Mutations in a nanobody directed at Treponema pallidum glutamate racemase

The target was glutamate racemase from Treponema pallidum subsp. pallidum.

Target sequence: MSDRREQFQYAFLDSGIGGLPYAHALRVRVPEASLVYVADRVYFPYGNKSSAQIIARASAVLQKVQTNFSPHIVVLACNSMSVNALEFLRAQVSVPVVGVVPAIKQAVACSHKKHIGVLATQCTITHPYTACLRAQFGAGCVFQMRADARLIECLERGLIFEVEDMQREAVARSVMPFQEAGVDVLVLACTHFVHVRHLFQDCVGTSCTVVDSLEGVVRRTLRLCPPQSQLRGNAACYVTGARDAVCAARYARYAQHFGLRWAGFLDV

Starting nanobody (VHH), numbered sequentially along the chain: EVQLVESGGGLVQAGESLRLSCAASGSIGVILFMGWYRQPPGKQREGVAAIDMLNITAYAESVKGRFAISKANAKNTVYLQMNSLRPEDTAVYYCKVTTLTGHYWGQGTQVTVSS

Here is the predicted structure of the unmutated complex.
């Protein structure tokens, strides 16, 4: 089990399930894409960790991924990981590393009222990178920045498998402050929220546009690393940490839902 | 446009120290990340040391404990203090600066460590 070395062209890293829609979206565009998804479940959630902790942890996961899977490109499918660790990880490897950053430039271009909401982790909101994005691209805009760790936890625990009314209620609570503020663009700046993007859009209605980075990240990934036919189509999901039957059952269900083979645990 | 000027390279004996500096000028904007890379003779360029907006630093394993990166934000300058130099540290050292708009590299400065 631990001795298997598989080669994948694309590697997607996240702290939990947030990156799965990104890996899935790549596979929708390239059905035979060879990819591995790795969740650093041991350190979930990244959104409440220090920058130093995130950098150290992401570096350890990246080294294991390089050793075991030899990917041609790495996607950090986690906003918290990207804003904290992207450049440090780029310095450690010779292959391209693509990040998921808050789509503030796109949001400013979309906004007519220049009143923009951003839903993220506290870590992402407070990072100076996010303030720099607003300063560079968001002149003349008012930003409402909010964290919702509860919704992230609910999503991680399987909210997408619950009845739709439960999902809509959880999203509505998260959206309400932005509706009260009158934003006309809502940025989903945590990859977990992409799982329920459609519910966010339903909830805000036609007066507000929901924006994320999914399509742009997938296009950039494929541009930097076009699919290669010599790598066999294989889509696998690993999580970090020691074997755990509850964790295994949860991630096997998520892997099946997104069309990935549940492949087990990585010792990181 | 951003321009990087590296200085401080040279020839030294094993065990000695050097301090590299890299000053950024031009339309810099916000600097997200500053780092040092090196290209040893006949090898690929590799990361050596880095520092970000939060002053978090990282080092290649081969230089931990011997090299120290620092910066002077008011001068848009990054430094690499290289102590206990070894012949295998011989390389062209490059400064890299990352902004919201792109990645910029210096022209490189030669460091040669003789035994």
């Amino acid at each position: 089990m631990s001795d298997r070395r598989e080669q994948f062209q694309y590697a997607f890293l996240d702290s939990g399930i947030g990156g799965l829609p990104y890996a899935h979206a790549l596979r929708v565009r390239v059905p035979e894409a060879s990819l591995v998804y790795v969740a650093d479940r041991v350190y979930f959630p990244y959104g409440n960790k220090s920058s130093a902790q995130i950098i150290a942890r992401a570096s350890a996961v990246l080294q294991k991924v390089q050793t075991n899977f030899s990917p041609h490109i790495v996607v950090l499918a986690c906003n918290s990981m990207s804003v904290n660790a992207l450049e440090f990880l780029r310095a450690q490897v010779s292959v391209p590393v693509v990040g998921v950053v808050p789509a503030i430039k796109q949001a400013v271009a979309c906004s007519h009222k220049k009143h923009i909401g951003v839903l993220a982790t506290q870590c992402t909101i407070t990072h100076p990178y996010t303030a720099c994005l607003r300063a560079q691209f968001g002149a003349g805009c008012v930003f409402q920045m909010r964290a919702d760790a509860r919704l992230i936890e609910c999503l991680e625990r399987g909210l997408i498998f619950e009845v739709e009314d439960m999902q809509r209620e959880a999203v509505a609570r998260s959206v309400m402050p932005f509706q009260e503020a009158g934003v006309d663009v809502l940025v989903l700046a945590c990859t977990h929220f992409v799982h329920v993007r459609h519910l966010f859009q339903d909830c805000v209605g036609t007066s507000c546009t929901v924006v994320d980075s999914l399509e742009g990240v997938v296009r950039r990934t494929l541009r930097l690393c076009p699919p290669q036919s010599q790598l066999r189509g294989n889509a696998a999901c690993y999580v970090t940490g020691a074997r755990d039957a509850v964790c295994a059952a949860r991630y096997a269900r998520y892997a099946q839902h997104f069309g990935l083979r549940w492949a087990g645990f990585l010792d990181v | 446009e951003v321009q990087l000027v590296e200085s401080g390279g040279g020839l030294v004996q094993a065990g000695e120290s050097l301090r590299l500096s890299c000053a950024a000028s031009g339309s810099i904007g916000v600097i997200l990340f500053m780092g040092w890379y090196r290209q040893p003779p006949g090898k690929q360029r590799e990361g050596v040391a880095a520092i970000d907006m939060l002053n978090i630093t990282a080092y290649a394993e081969s230089v931990k404990g011997r090299f120290a990166i620092s910066k002077a934000n008011a001068k848009n300058t990054v430094y690499l203090q290289m102590n206990s130099l070894r012949p295998e540290d011989t390389a062209v050292y490059y400064c890299k600066v990352t902004t919201l708009t792109g990645h910029y590299w210096g022209q490189g400065t030669q460091v040669t460590v003789s035994s």

Every structure and binding outcome described here was predicted by computation rather than measured.

(1) The first variant carried T98->V in the binder's CDR3. Its modelled interface was likely better than that of the starting design. Threonine had both packed against the target's E87 and hydrogen-bonded to it. Valine, with a methyl in place of the hydroxyl, kept only the packing, while the binder's H103 gained a hydrogen bond to E87. Position 98 may therefore have been better served by a nonpolar contact, with other residues attending to the carboxylate. V98 was carried forward.

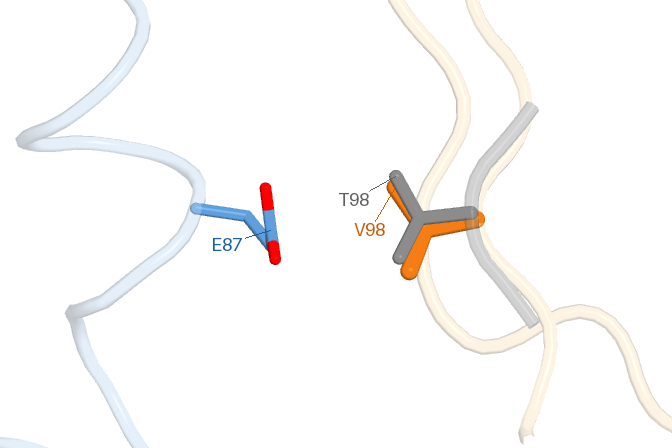
T98->V beside the target's E87, with the old side chain in gray, the new one in orange and the target in blue. Dashes in these pictures mark polar contacts in a single prediction; the text counts only contacts that most of the models share.

(2) The next mutation was M53->I, in CDR2. Predicted affinity for the target improved. Methionine had lain against the target's P128 and Y129, whereas isoleucine touched only P128. The lost contact did not explain the gain, although a stiffer, branched side chain may have had less freedom to give up on binding. I53 was kept.

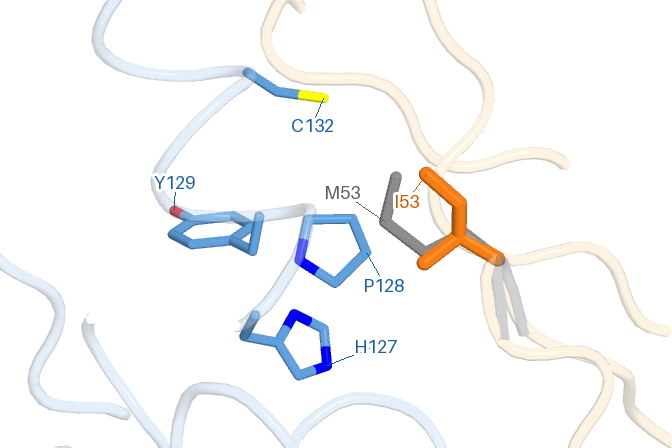
M53->I with the target's H127, P128, Y129 and C132.

(3) Modelling suggested that, upon F33->L in CDR1, the binder lost affinity for the target. Leucine met the same target residues as phenylalanine, E87 and F88, so the difference presumably lay in the quality of the fit. A broad, flat ring can make aromatic interactions with F88 that a smaller aliphatic group cannot. F33 stayed.

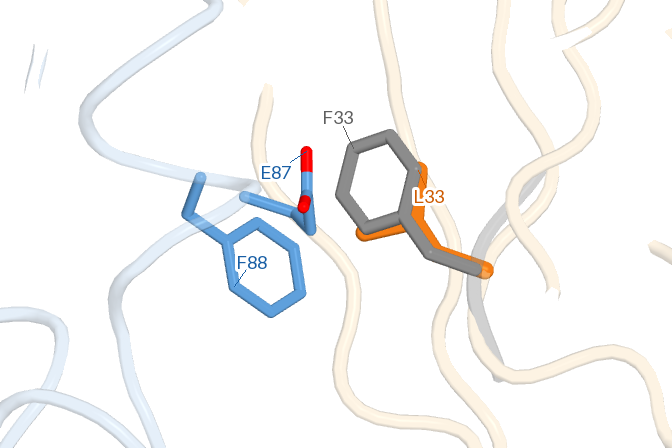
F33->L with the target's E87 and F88.

(4) With G29->S in CDR1, A58->L in CDR2, and L100->P and T101->L in CDR3 all in place, predicted binding was stronger than for the best design so far. S29 formed a hydrogen bond to the target's Q136, where glycine had made no lasting contact. L58 kept alanine's contact with the target's F88 and extended to Q92. L100 had rested on the target's Y129, C132, L133 and Q136, of which proline retained only Q136. Beside it, T101 had merely grazed Q136, but leucine settled against both Q136 and F137. The new hydrogen bond and nonpolar contacts may have outweighed the lost packing, though no single mutation could be credited. All four were carried forward.

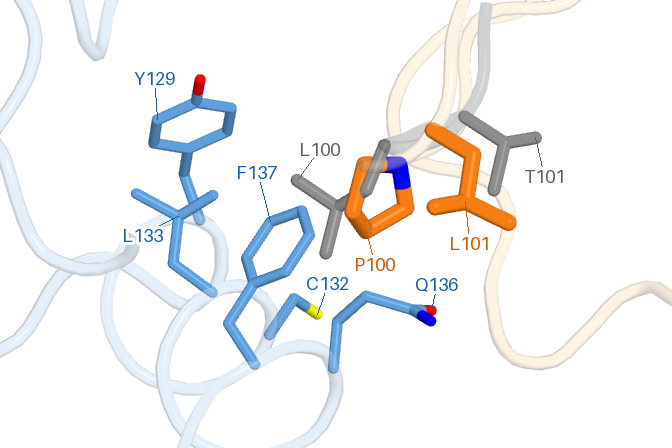
L100->P and T101->L with the target's Y129, C132, L133, Q136 and F137.

(5) For I31->V, in CDR1, the computed interface was probably on a par with that of the best design so far. Neither residue held a steady contact with the target, so trimming one carbon apparently removed nothing the interface used. I31 was retained.

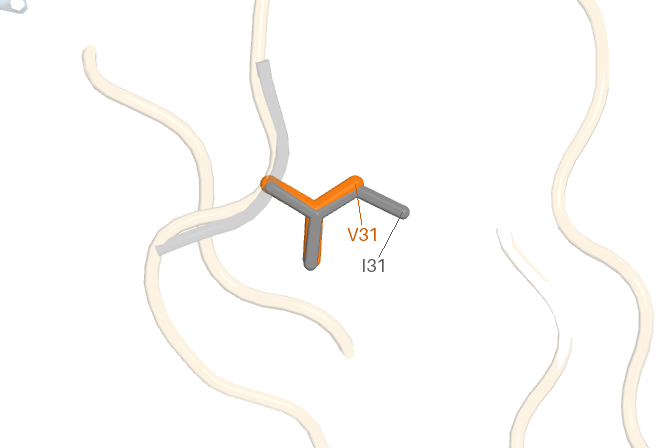
I31->V, with no target residue near enough to be drawn.

(6) F33->L was then made again, this time alongside the four mutations of variant 4. Predicted affinity fell sharply. As before, both side chains lay against the target's E87 and F88. The changes elsewhere had not made the ring dispensable, and two losses in different backgrounds suggested that hydrophobicity alone was insufficient here. The variant was set aside.

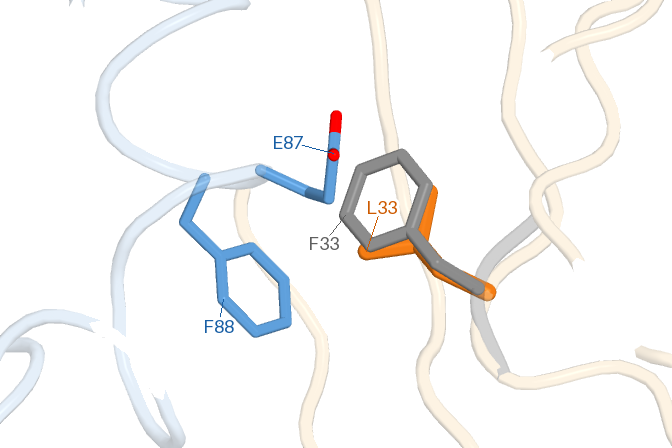
F33->L beside E87 and F88 of the target.

(7) Upon F33->N, the modelled binder lost affinity relative to the best design so far. Asparagine preserved the contact with the target's E87 but no longer reached F88. A short polar amide is a poor substitute for a phenyl ring against an aromatic partner, which was consistent with a need for a large, flat, nonpolar side chain. Phenylalanine remained.

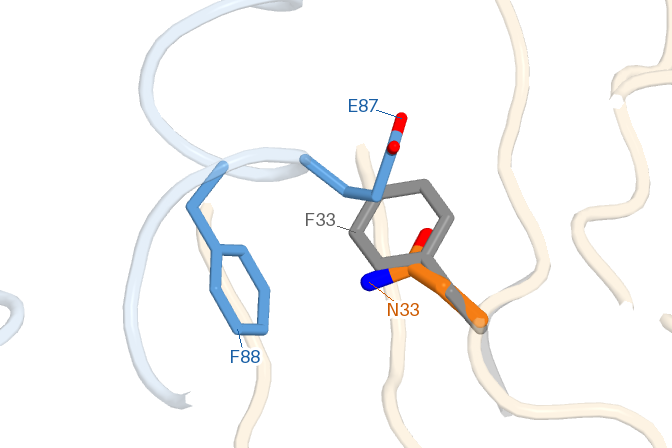
F33->N with the target's E87 and F88.

(8) With T99->G in CDR3, binding was expected to be about the same as for the best design so far. Although its neighbours V98 and P100 both touched the target, position 99 made no persistent contact as either threonine or glycine. Removing the side chain and loosening the backbone brought no evident cost or benefit, and T99 was left in place.

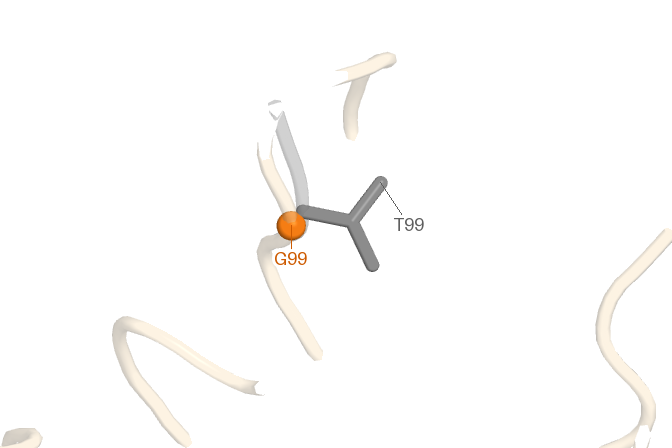
T99->G, with no target residue close enough to appear.

(9) The variant bearing P100->M, in CDR3, had a predicted interface likely equal to that of the best design so far. Proline had touched only the target's Q136, while methionine spread across Y129, C132, L133, Q136 and F137. This largely nonpolar patch would ordinarily suit methionine, so the contacts alone did not account for the tie. Possibly the added packing was offset by exchanging a rigid ring for a flexible chain. P100 stayed.

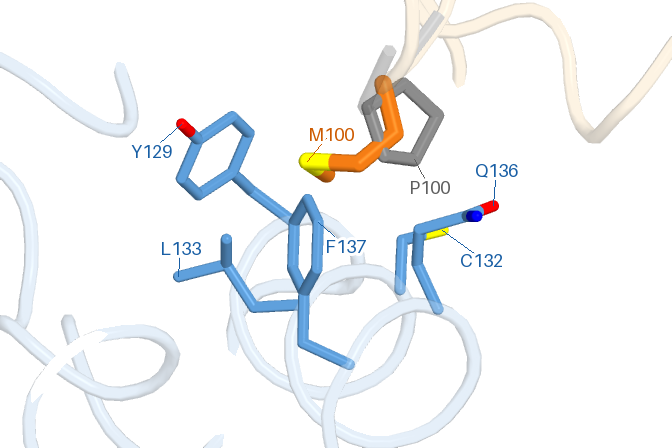
P100->M with the target's Y129, C132, L133, Q136 and F137.

(10) Next came A50->M, in CDR2. Computed affinity was essentially maintained. Alanine had sat against the target's F88, and methionine kept that contact and added A91. The site seemed to have room for a longer nonpolar side chain without rewarding it, and A50 was retained.

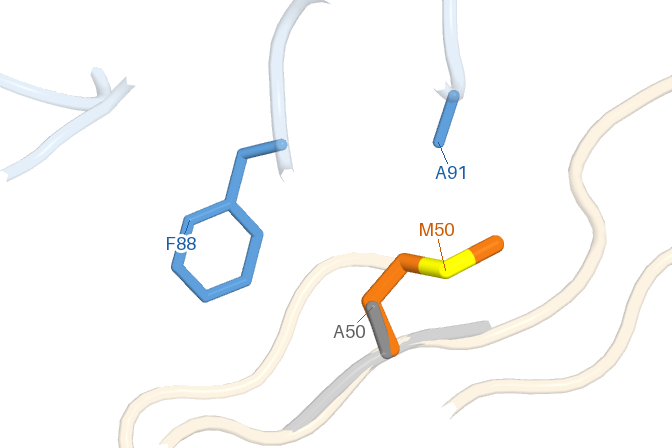
A50->M with the target's F88 and A91.

(11) Modelling indicated that, upon F33->P, the binder suffered a large loss of affinity. Phenylalanine had packed against the target's E87 and F88, but the proline variant could not be placed reliably on the target, so its contacts were unknown. Proline removes the aromatic ring, restricts the backbone and lacks an amide hydrogen, and any of these might have contributed. The mutation was dropped.

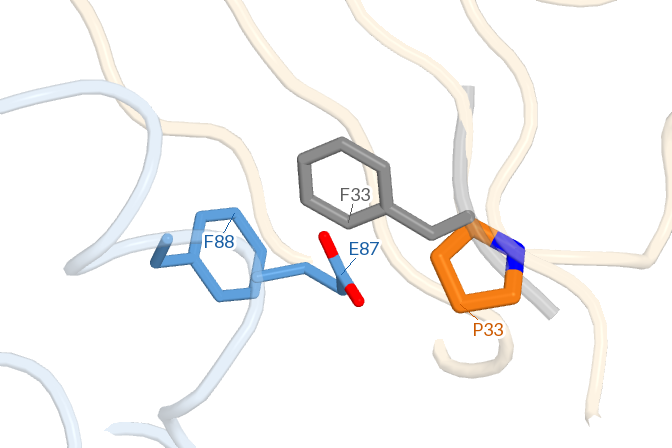
F33->P laid onto the earlier design's pose, with the target's E87 and F88.

(12) With H103->D in CDR3, predicted binding was about as strong as for the best design so far. Histidine had hydrogen-bonded to the target's E87 and R90, whereas aspartate made no stable contact. Those bonds apparently added little overall, as often happens when water can satisfy the same groups. Aspartate was not adopted.

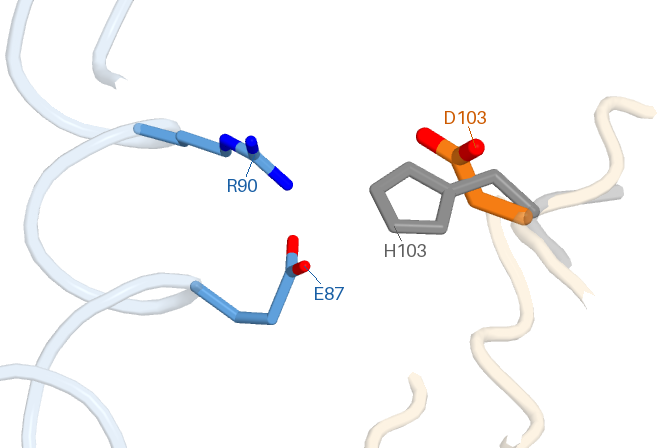
H103->D with the target's E87 and R90.

(13) For V30->P, in CDR1, the modelled interface probably matched that of the best design so far. Valine and proline both rested on the target's C132, suggesting that either compact nonpolar residue could supply the contact and that the loop tolerated a constrained backbone here. V30 was kept.

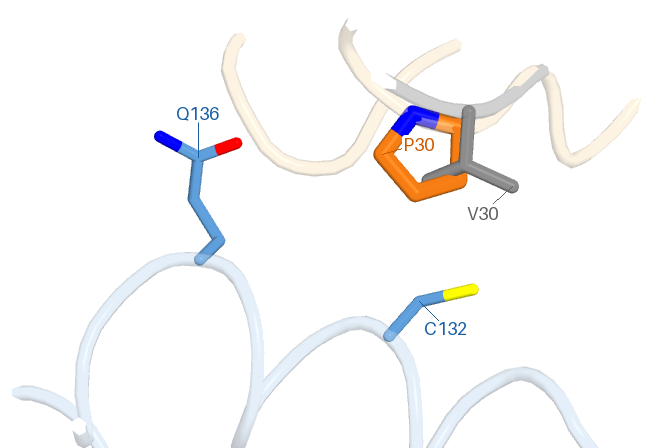
V30->P with the target's C132 and Q136.

(14) The following variant carried H103->S, in CDR3. Predicted affinity rose. Histidine's hydrogen bonds to the target's E87 and R90 gave way to a glancing contact between serine and E87, so the contacts offered no direct explanation. A small neutral residue may have been easier to accommodate than bulky histidine, while aspartate's charge near E87 could have cancelled a similar benefit. S103 was carried forward.

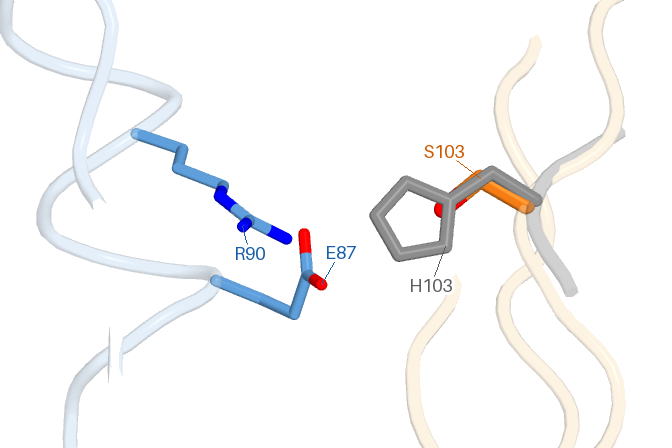
H103->S with the target's E87 and R90.

(15) Upon L32->Y, in CDR1, the binder was predicted to lose affinity. Leucine had nestled against the target's Y129 and C132. Tyrosine kept Y129, exchanged C132 for H127 and formed a hydrogen bond to the backbone of the target's V83. That bond may not have repaid the lost C132 contact or the cost of fitting a larger, more polar side chain. L32 stayed.

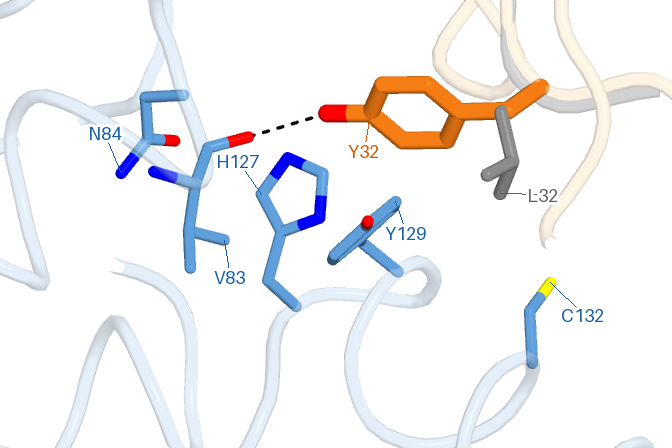
L32->Y with the target's V83, N84, H127, Y129 and C132.

The best design overall was variant 14, which combined G29->S, M53->I, A58->L, T98->V, L100->P, T101->L and H103->S. It was predicted to bind far better than the starting nanobody, and its interface was modelled with confidence.

Final sequence: EVQLVESGGGLVQAGESLRLSCAASGSISVILFMGWYRQPPGKQREGVAAIDILNITLYAESVKGRFAISKANAKNTVYLQMNSLRPEDTAVYYCKVVTPLGSYWGQGTQVTVSS

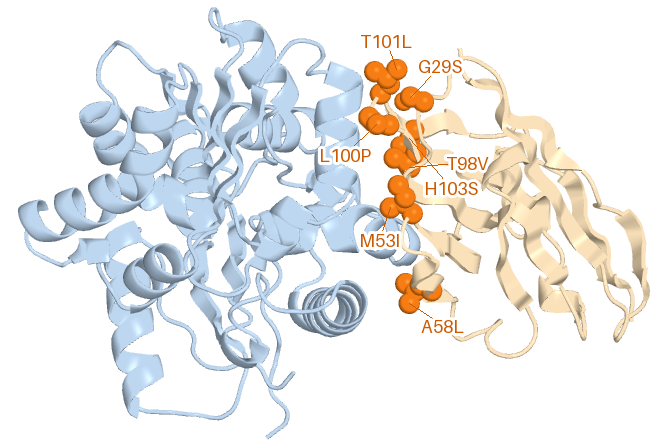
The whole final complex, with the target in pale blue, the binder in pale orange and the side chains that differ from the start as orange spheres.

The predictions favored a largely nonpolar binder surface around the target's F88, formed by F33, A50, I56 and L58 together with D52. Of the positions tested, 33 appeared the most demanding and called for its aromatic ring. The target's neighbouring E87 was best met by a salt bridge from K96, which was never varied, a nonpolar valine at 98 and a small neutral serine at 103. The framework residues Y37 and G47, also untested, held the target's A91 through packing and a backbone hydrogen bond, respectively.

Along the target's stretch from H127 to F137, the favored design used aliphatic side chains: I53 and L54 at P128, V30 and L32 at C132, and P100 and L101 at Q136, with P100 also reaching C132 in the final model. S29 added a hydrogen bond to Q136, although S29, L58, P100 and L101 were supported only as a group. The predictions argued against leucine, asparagine or proline at 33 and against tyrosine at 32. They also gave no reason to pursue contacts for their own sake, since methionine at 50 or 100 touched more of the target without improving predicted binding.